# Substitutions in an antibody Fv directed at glutaredoxin-S16

The target is the glutaredoxin domain of chloroplastic bifunctional monothiol glutaredoxin-S16 from Arabidopsis thaliana.

Target sequence: EELIDRLVKESKVVAFIKGSRSAPQCGFSQRVVGILESQGVDYETVDVLDDEYNHGLRETLKNYSNWPTFPQIFVKGELVGGCDILTSMYENGELANILN

Starting Fv, with heavy (HC) and light (LC) chains each numbered sequentially: VH: EVQLVESGGGLVQPGGSLRLSCAASGFFINIYAMNWVRQAPGKGLEWVGEIGPFGPSSTTHYAESVKGRFTISRDDSKNSLYLQMNSLKTEDTAVYYCAREDMIGEFTGTESYALDPWGQGTTVTVSS VL: DIVMTQTPLSLSVTPGQPASISCKSSQSLLDSDGNTYLNWVLQKPGQSPQRLIYEVSNRASGVPDRFSGSGSGTDFTLKISRVEAEDVGVYYCMQVRSLITFGQGTKLEIK

Here is the predicted structure of the unmutated complex.
Amino acid sequence: EELIDRLVKESKVVAFIKGSRSAPQCGFSQRVVGILESQGVDYETVDVLDDEYNHGLRETLKNYSNWPTFPQIFVKGELVGGCDILTSMYENGELANILN
Amino acid sequence: EVQLVESGGGLVQPGGSLRLSCAASGFFINIYAMNWVRQAPGKGLEWVGEIGPFGPSSTTHYAESVKGRFTISRDDSKNSLYLQMNSLKTEDTAVYYCAREDMIGEFTGTESYALDPWGQGTTVTVSS
Amino acid sequence: DIVMTQTPLSLSVTPGQPASISCKSSQSLLDSDGNTYLNWVLQKPGQSPQRLIYEVSNRASGVPDRFSGSGSGTDFTLKISRVEAEDVGVYYCMQVRSLITFGQGTKLEIK
């Protein structure tokens, strides 16, 4: 949890997704990447399915964030939500304000 | 509220061409797969084709009955979906609907898909 | 292509009585991800189609609880516990596991 706390606070936008930025492994993760790319902001992704480098990350992150699913998007160290919430912000015009 | 409105239908001769439009409001089409579905007079629903969301690549798929004759495209800046129909046949006579492929189940850990919303439809009549 | 077969194709029901519609697919709609890609769509007279049930048994928003879906693999059922006048229309099963295909439709009428 300490490493997760540092990561989400050191980068302005961090998305914990299934798969990589170039190869999302589920539709929700793919949508999150697409939305973030459309905003033109710097963001980092962490692959929660990478057992070799990120073993235990999914369960630890659920406890850290109190959010049961992936993707999870953090902005300025604060959980914004998952794909559905990010989509809602994108479609109602609030997302640009949140990302700045 | 989310809405789709088709336009561009009309009467056309066999062998002719027609371009249908589908304007979206209340959501952005660039993040959804979009579909065309048609219904011949007095008949059931028939899927025509789809176009995937934007991303590294956007793909199209077509029913065998229209492959090579119909082309689906979209203009994300106009939030609109298009169906270009060439080499039209009398059996292409139908009401054409556009539909959004909604993705559901994030909170339950599932990935479900359904068509919602549907447009009101636009009528294409291919007759000499 | 996955062939969807509905029975019956036409159904005439006294108001307040139950109705049941069967849908069979030529291939399993259960995918390796554990999801079953079967939906039901309703087209009321003079209207465009509308979402009714998704992933076998989940009612879309605004759909009364008298509608229920069940089934697995290749066999699926839509039930209406008490048919009302506003339930008239054509019911389609559809699969979204592969390129979308629809059943032939079941026309529901009131006796």
């Amino acid at each position: 949890e300490e490493l997760i706390d540092r990561l989400v606070k050191e980068s302005k936008v961090v998305a914990f997704i299934k798969g990589s930025r170039s190869a999302p492994q589920c539709g929700f993760s793919q949508r999150v990447v697409g939305i973030l790319e459309s905003q033109g902001v710097d963001y980092e992704t962490v692959d929660v399915l990478d057992d070799e480098y990120n073993h235990g990350l999914r369960e630890t992150l659920k406890n850290y964030s109190n959010w049961p699913t992936f993707p999870q998007i953090f902005v300025k160290g604060e959980l914004v939500g998952g794909c559905d919430i990010l989509t809602s912000m994108y479609e109602n015009g609030e997302l640009a304000n949140i990302l700045n | 509220e989310v809405q789709l409105v088709e336009s561009g239908g009309g009467l056309v001769q066999p062998g002719g061409s027609l371009r249908l439009s589908c304007a979206a409001s209340g959501f952005f089409i660039n993040i959804y797969a979009m579909n065309w579905v048609r219904q011949a007079p007095g008949k059931g629903l028939e899927w025509v084709g789809e176009i995937g969301p934007f991303g590294p690549s956007s793909t199209t798929h077509y029913a065998e009955s229209v492959k090579g004759r119909f082309t689906i495209s979209r203009d994300d800046s106009k939030n609109s979906l298009y169906l270009q129909m060439n080499s039209l046949k009398t059996e292409d006579t139908a009401v054409y609907y556009c539909a959004r492929e909604d993705m559901i189940g994030e909170f339950t850990g599932t990935e479900s898909y359904a068509l919602d919303p549907w447009g009101q439809g636009t009528t294409v009549t291919v007759s000499s | 292509d996955i062939v969807m077969t509905q029975t019956p194709l036409s159904l005439s029901v006294t108001p307040g009585q139950p109705a049941s519609i069967s849908c069979k697919s030529s291939q399993s709609l259960l995918d390796s991800d554990g999801n079953t890609y079967l939906n039901w769509v309703l087209q009321k007279p003079g209207q465009s189609p509308q979402r009714l049930i998704y992933e076998v048994s989940n009612r879309a928003s605004g759909v009364p609880d008298r509608f229920s879906g069940s089934g697995s693999g290749t066999d699926f059922t839509l039930k209406i516990s008490r048919v009302e006048a506003e339930d008239v229309g054509v019911y389609y099963c559809m699969q979204v596991r592969s390129l979308i295909t629809f059943g032939q439709g079941t026309k529901l009428e009131i006796k």

Every structure and effect described here is predicted, and none rests on a measurement.

## Mutant 1

HC F28->T with HC M103->L is predicted to leave binding about unchanged, so the starting design remains the running best. Threonine still lies against target Y90 and E91 and adds a hydrogen bond to E91, while HC Y32 loses its own, perhaps an even exchange. Leucine, nonpolar like methionine, covers the same patch of target G27, F28 and R31.

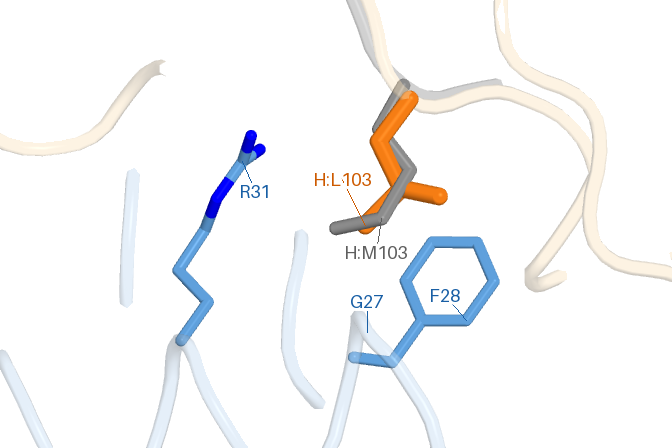
HC M103->L is shown with the old side chain in gray, the new one in orange, and target G27, F28 and R31 in blue. Here and below, any dashes link polar atoms that lie close in one sampled model; the text counts only contacts that most of the models share.

## Mutant 2

The combination of HC M103->G, F107->P and A114->Y is computed to be highly unfavorable. No reliable bound arrangement emerges, so only the old contacts offer clues. Glycine removes the side chain covering target G27, F28 and R31, and proline replaces a ring resting on target P68. Both could also reshape CDR-H3, the third heavy-chain binding loop.

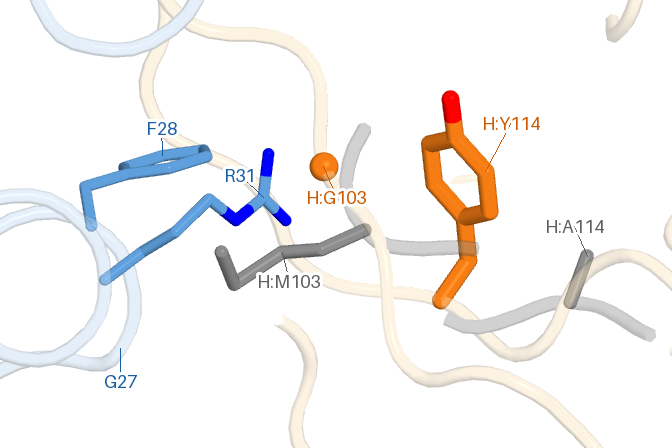
HC M103->G and A114->Y appear with target G27, F28 and R31.

## Mutant 3

With HC F28->L, E106->Q and F107->N, the modelled interaction gets weaker. HC L28 preserves the old contacts, but HC Q106 loses glutamate's hydrogen bonds to the backbone of target C83 and D84. Backbone NH groups near the start of a helix often favor a carboxylate over a neutral amide, which may apply here. HC N107 also gives up the contact with target P68, another possible cost.

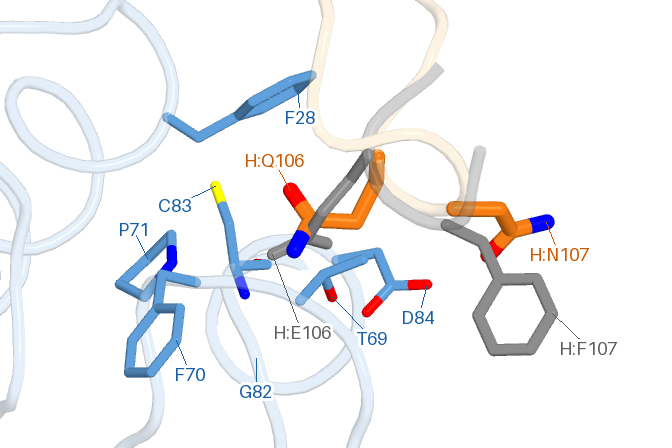
HC E106->Q and F107->N are drawn with target residues including F28, T69, C83 and D84.

## Mutant 4

Pairing HC M103->P with HC T110->S is predicted to diminish binding. Proline still meets target G27, F28 and R31, while serine loses a marginal contact with target F28. Nearby, HC E111 no longer hydrogen-bonds to the target G27 backbone, and HC E106 stops packing against target D84. Proline's constrained backbone may be displacing its loop neighbors.

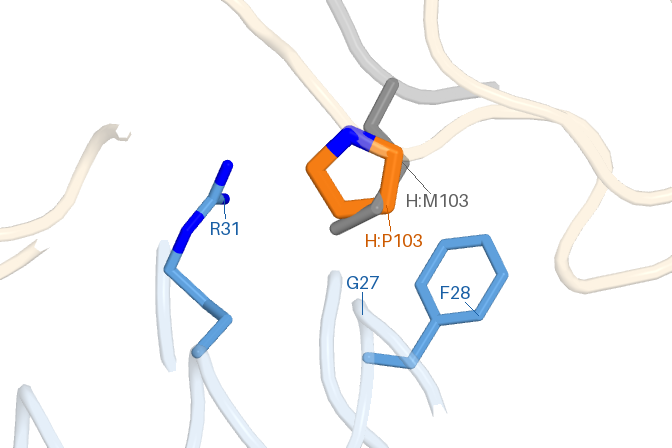
HC M103->P is shown with target G27, F28 and R31.

## Mutant 5

HC M103->L and I104->L together are computed to be slightly favorable, and this mutant becomes the running best. HC L103 retains methionine's contacts with target G27, F28 and R31, and HC 104 only grazes target F28 before and after. A subtle improvement in fit is possible, but the contacts do not explain the gain.

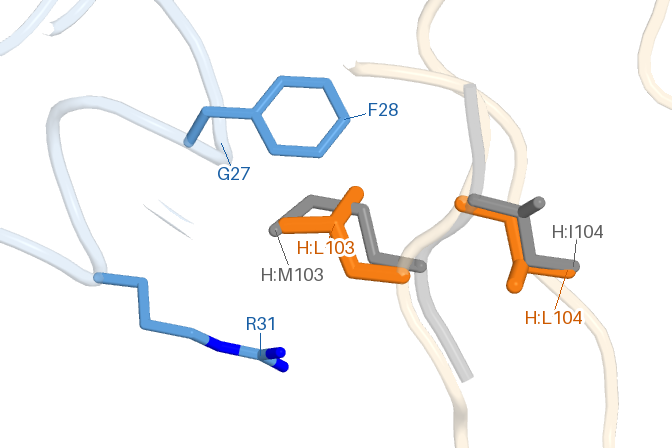
HC M103->L and I104->L appear with target G27, F28 and R31.

## Mutant 6

The modelled interaction gets slightly stronger with HC F28->T, I29->F and S112->A, and all three are carried forward. Threonine stays against target Y90 and E91, trading a backbone hydrogen bond to E91 for one through its hydroxyl. HC I31 and Y32 lose hydrogen bonds to target R31 and E91, respectively. HC 29 and 112 make no lasting target contact in either form, but might help by shaping their loops, since the same threonine brings no net gain in mutant 1.

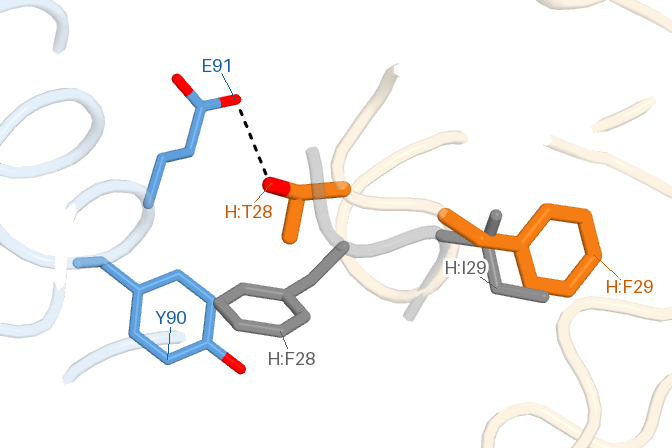
HC F28->T and I29->F are drawn with target Y90 and E91.

## Mutant 7

Introducing HC E106->V, G109->H and E111->K is predicted to be severely damaging. The Fv cannot be placed with confidence. In the running best, HC E106 hydrogen-bonds to the backbone of target C83 and D84, and HC E111 to that of target G27. Neither a valine nor a charged lysine side chain can accept such bonds, a plausible reason for the decline.

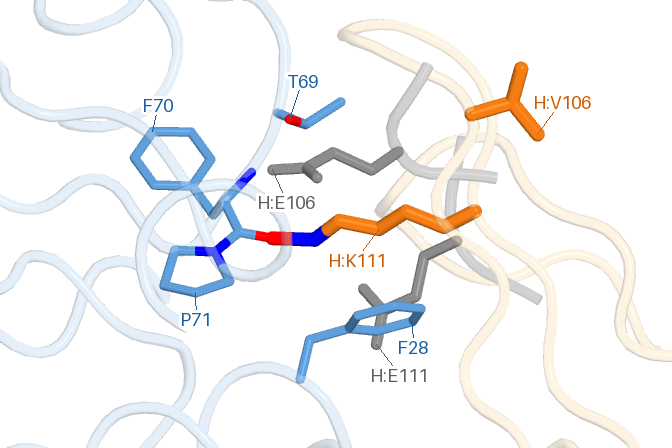
HC E106->V and E111->K appear with target F28, T69, F70 and P71, with the old binder overlaid on the new pose.

## Mutant 8

HC F54->L, L104->V and E111->F are predicted to diminish binding greatly. The smaller HC L54 keeps target G34 but no longer reaches I35, while HC V104 remains peripheral. HC F111 lies against target G27 and F28, but its ring cannot reproduce glutamate's hydrogen bond to the G27 backbone. Nonpolar contact seems a poor replacement, although the substitutions' effects cannot be separated.

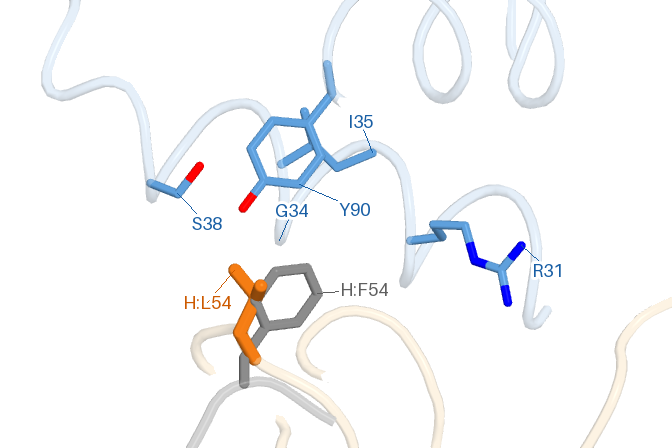
HC F54->L is shown with target R31, G34, I35, S38 and Y90.

## Mutant 9

The mutant carrying HC L103->Q, E106->R and E111->I is computed to be strongly unfavorable. Its bound geometry is uncertain. Arginine might seem a good partner for target D84, whose negative charge lies close to HC E106. However, both glutamates that bond to the target backbone are removed, and HC 103 turns polar beside target F28, probably outweighing any relief of repulsion.

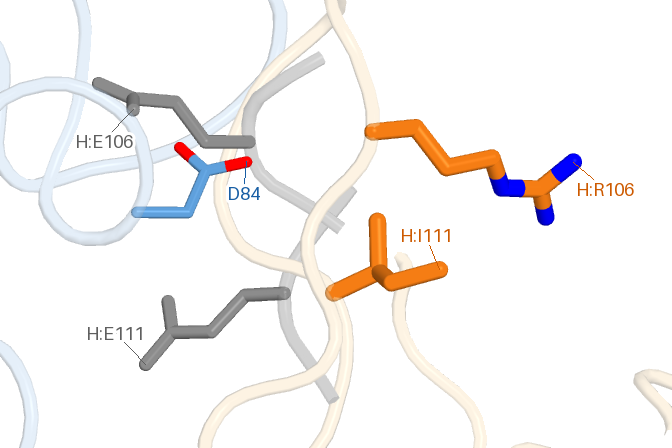
HC E106->R and E111->I are drawn with target D84, with the old binder superimposed on the new pose.

## Mutant 10

After HC Y32->Q, L103->F and G105->I, the modelled interaction is much weaker. There is no dependable pose from which to read new contacts. HC L103 previously fits against target G27, F28 and R31, with HC G105 skimming F28, so added bulk may crowd this surface. HC Y32 has only faint contacts to lose.

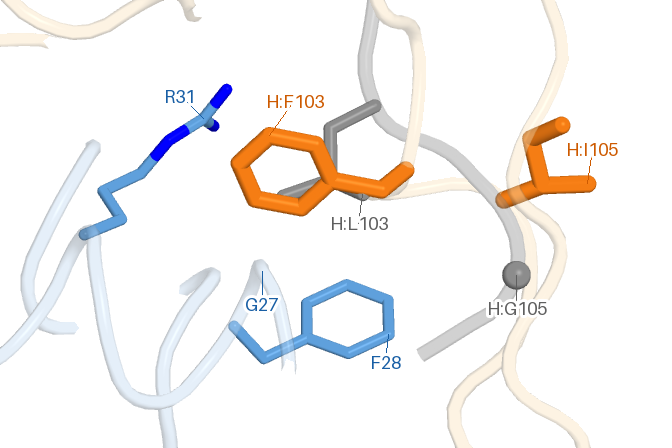
HC L103->F and G105->I appear with target G27, F28 and R31.

## Mutant 11

HC E101->L, HC T110->H and LC S98->D are predicted to be tolerated without clear benefit, and they are not retained. Neither HC 101 nor LC 98 steadily engages the target, and histidine at HC 110 merely brushes target F28, as threonine does. The HC I31 backbone regains its hydrogen bond to target R31, apparently with little net effect.

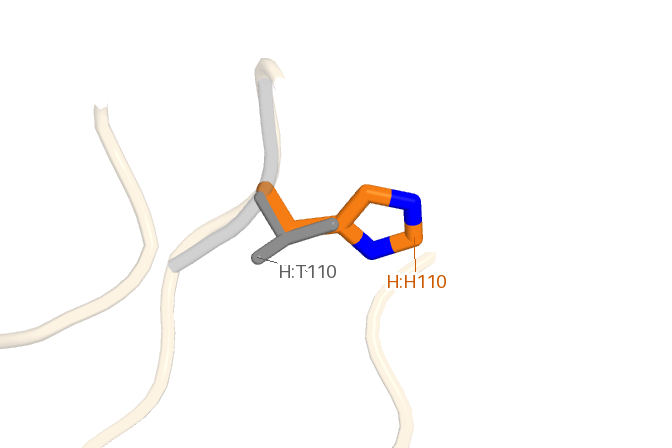
HC T110->H is shown with no target residue near enough to draw.

## Mutant 12

Combining HC L103->R, HC A112->S and LC S98->E is computed to be very unfavorable. The complex has no well-defined arrangement. Of the replaced residues, only HC L103 has steady target contacts, and arginine there would bring a positive charge toward target R31. That mismatch is the likeliest cause, though it is not tested alone.

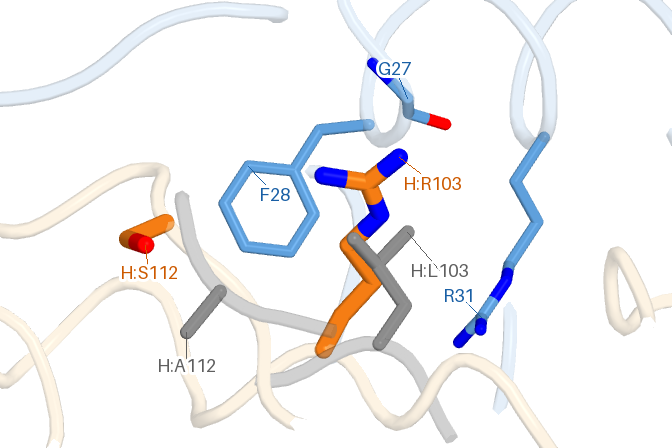
HC L103->R and A112->S are drawn with target G27, F28 and R31.

## Mutant 13

With HC F54->W, E106->Y and G109->H, predicted binding diminishes sharply. Yet the contacts broaden: tryptophan adds target S38 and Y90, histidine settles against target P68 and T69, and tyrosine hydrogen-bonds to target W67, T69 and the backbone of P71 and C83.

The losses are the HC 106 carboxylate, its bond to the target D84 backbone, and the packing of HC E111 against target F28. These may matter more than the added surface, or the larger residues may strain the loops.

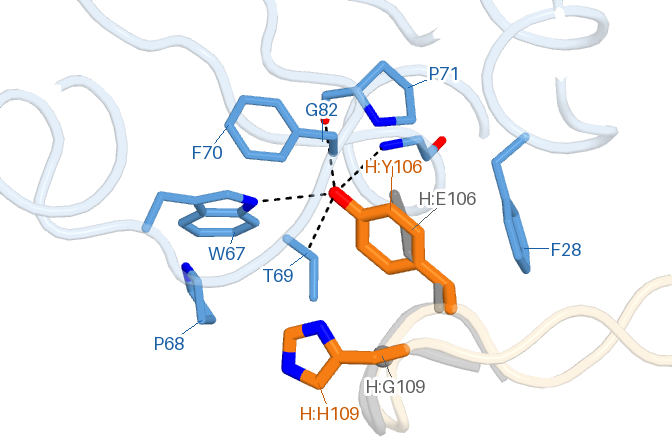
HC E106->Y and G109->H appear with target residues including W67, P68, T69, P71 and C83.

## Mutant 14

HC L103->F, T110->M and E111->Y are predicted to be highly damaging. Phenylalanine keeps target G27 and F28 but loses R31, and methionine finds no stable partner. Tyrosine gains a hydrogen bond to target K18 while forfeiting the one to the target G27 backbone. As in mutant 8, an aromatic residue appears unable to take over the role of HC E111.

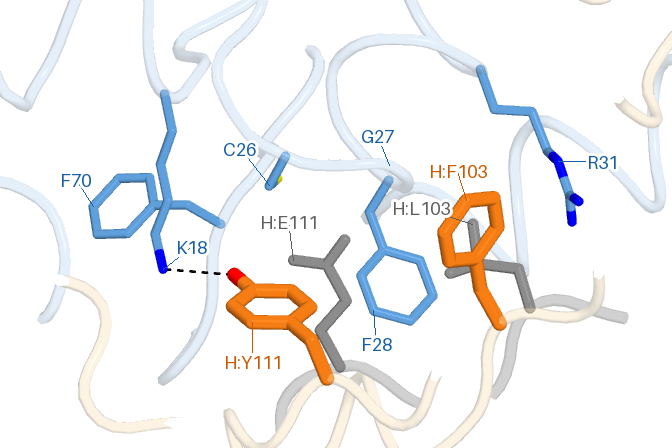
HC E111->Y and L103->F are shown with target K18, C26, G27, F28, R31 and F70.

## Mutant 15

The modelled interaction gets far weaker with HC L103->D and L104->F. No trustworthy placement results. Aspartate could in principle pair with target R31, but it would also replace leucine's nonpolar cover over target G27 and F28 with a charge that is costly to bury. The larger ring at HC 104, formerly a marginal contact, may contribute.

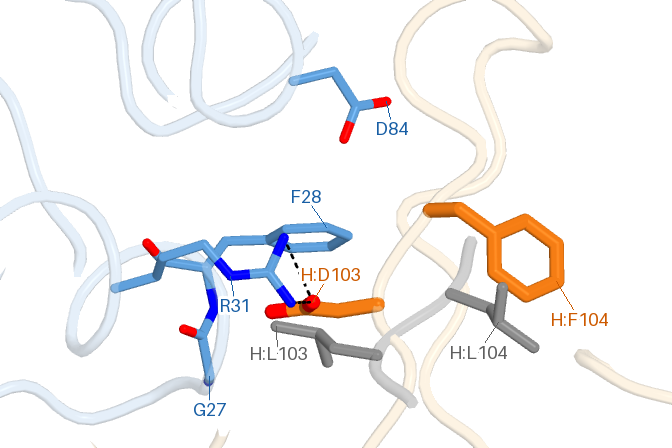
HC L103->D and L104->F are drawn with target G27, F28, R31 and D84.

## Mutant 16

HC E101->L, LC D33->E and LC S98->E are predicted to boost binding, and all three enter the running best. Whereas LC D33 has no persistent target contact, glutamate forms salt bridges with target K18 and R58. Its extra methylene probably brings the same charge within reach.

HC L101 and LC E98 stay off the interface. The HC I31 backbone bond to target R31 returns, but both this bond and HC L101 occur in mutant 11 without net benefit. The salt bridges are thus the most plausible explanation, although no mutant isolates them.

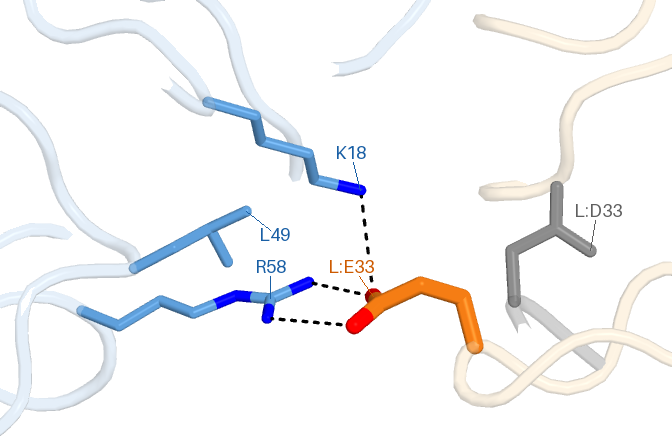
LC D33->E appears with target K18, L49 and R58.

## Mutant 17

HC F54->P with HC D102->E is computed to be unfavorable. Proline abandons phenylalanine's contacts with target G34 and I35, and HC 102 remains uninvolved. HC Y32 also loses its packing against target R31. New contacts from HC I31 to target I35, and from HC P56 to target V33 and E37, apparently fail to compensate. Glycine leaves an open patch on a helix, which a flat ring may cover particularly well.

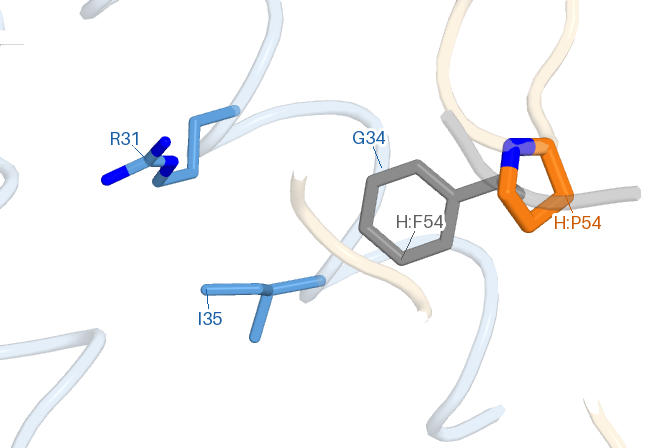
HC F54->P is shown with target R31, G34 and I35.

## Mutant 18

Together, HC I31->E, F54->W and E111->T are predicted to diminish binding severely. The pose is too uncertain to interpret. Glutamate puts a charge where isoleucine nestles against target R31 and Y90, and tryptophan enlarges the ring over target G34 and I35. Threonine is probably too short to preserve the bond from HC 111 to the target G27 backbone.

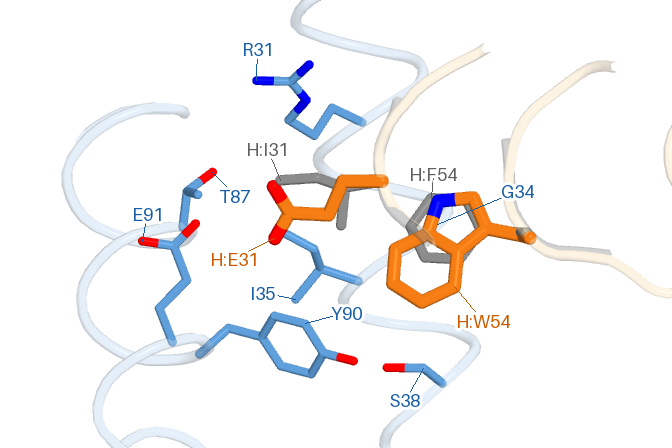
HC I31->E and F54->W are drawn with target residues including R31, G34, I35 and Y90.

## The final design

Mutant 16 is the best design overall, with a modelled interaction much stronger than that of the starting Fv and a confidently predicted interface. It accumulates HC F28->T, I29->F, E101->L, M103->L, I104->L and S112->A, together with LC D33->E and S98->E.

Final sequence: VH: EVQLVESGGGLVQPGGSLRLSCAASGFTFNIYAMNWVRQAPGKGLEWVGEIGPFGPSSTTHYAESVKGRFTISRDDSKNSLYLQMNSLKTEDTAVYYCARLDLLGEFTGTEAYALDPWGQGTTVTVSS VL: DIVMTQTPLSLSVTPGQPASISCKSSQSLLDSEGNTYLNWVLQKPGQSPQRLIYEVSNRASGVPDRFSGSGSGTDFTLKISRVEAEDVGVYYCMQVRELITFGQGTKLEIK

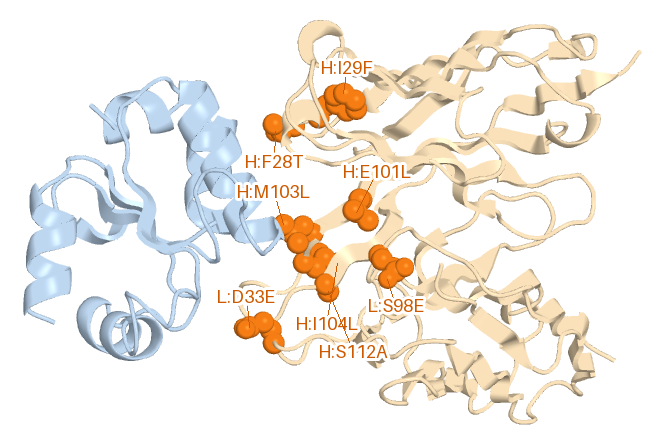
The whole final complex shows the target in pale blue, the binder in pale orange, and side chains that differ from the start as orange spheres.

## What the target wants from a binder

Because every mutant combines substitutions, preferences at single positions are inferences. In CDR-H3, the predictions favor glutamates that accept hydrogen bonds from the target backbone: HC E106 at target C83 and D84, despite the nearby like charge, and HC E111 at target G27. HC Y113 also bonds to the target G27 backbone in the final model. HC 103 is best served by a medium-sized nonpolar side chain, leucine or methionine, over target G27, F28 and R31.

Along the target helices, the predictions favor phenylalanine at HC 54 against target G34 and I35, and accept threonine or phenylalanine at HC 28 beside target Y90 and E91. HC N30 hydrogen-bonds to target Y90, while HC I31 and Y32 rest against target R31. At LC 33, they favor an acidic side chain long enough to reach target K18 and R58.

The predictions argue against replacing HC E106, E111 or F54, and against glycine, proline, aromatic, polar or charged residues at HC 103. Extra contact from bulkier side chains brings no computed advantage in mutants that sacrifice the glutamates' bonds to the target backbone.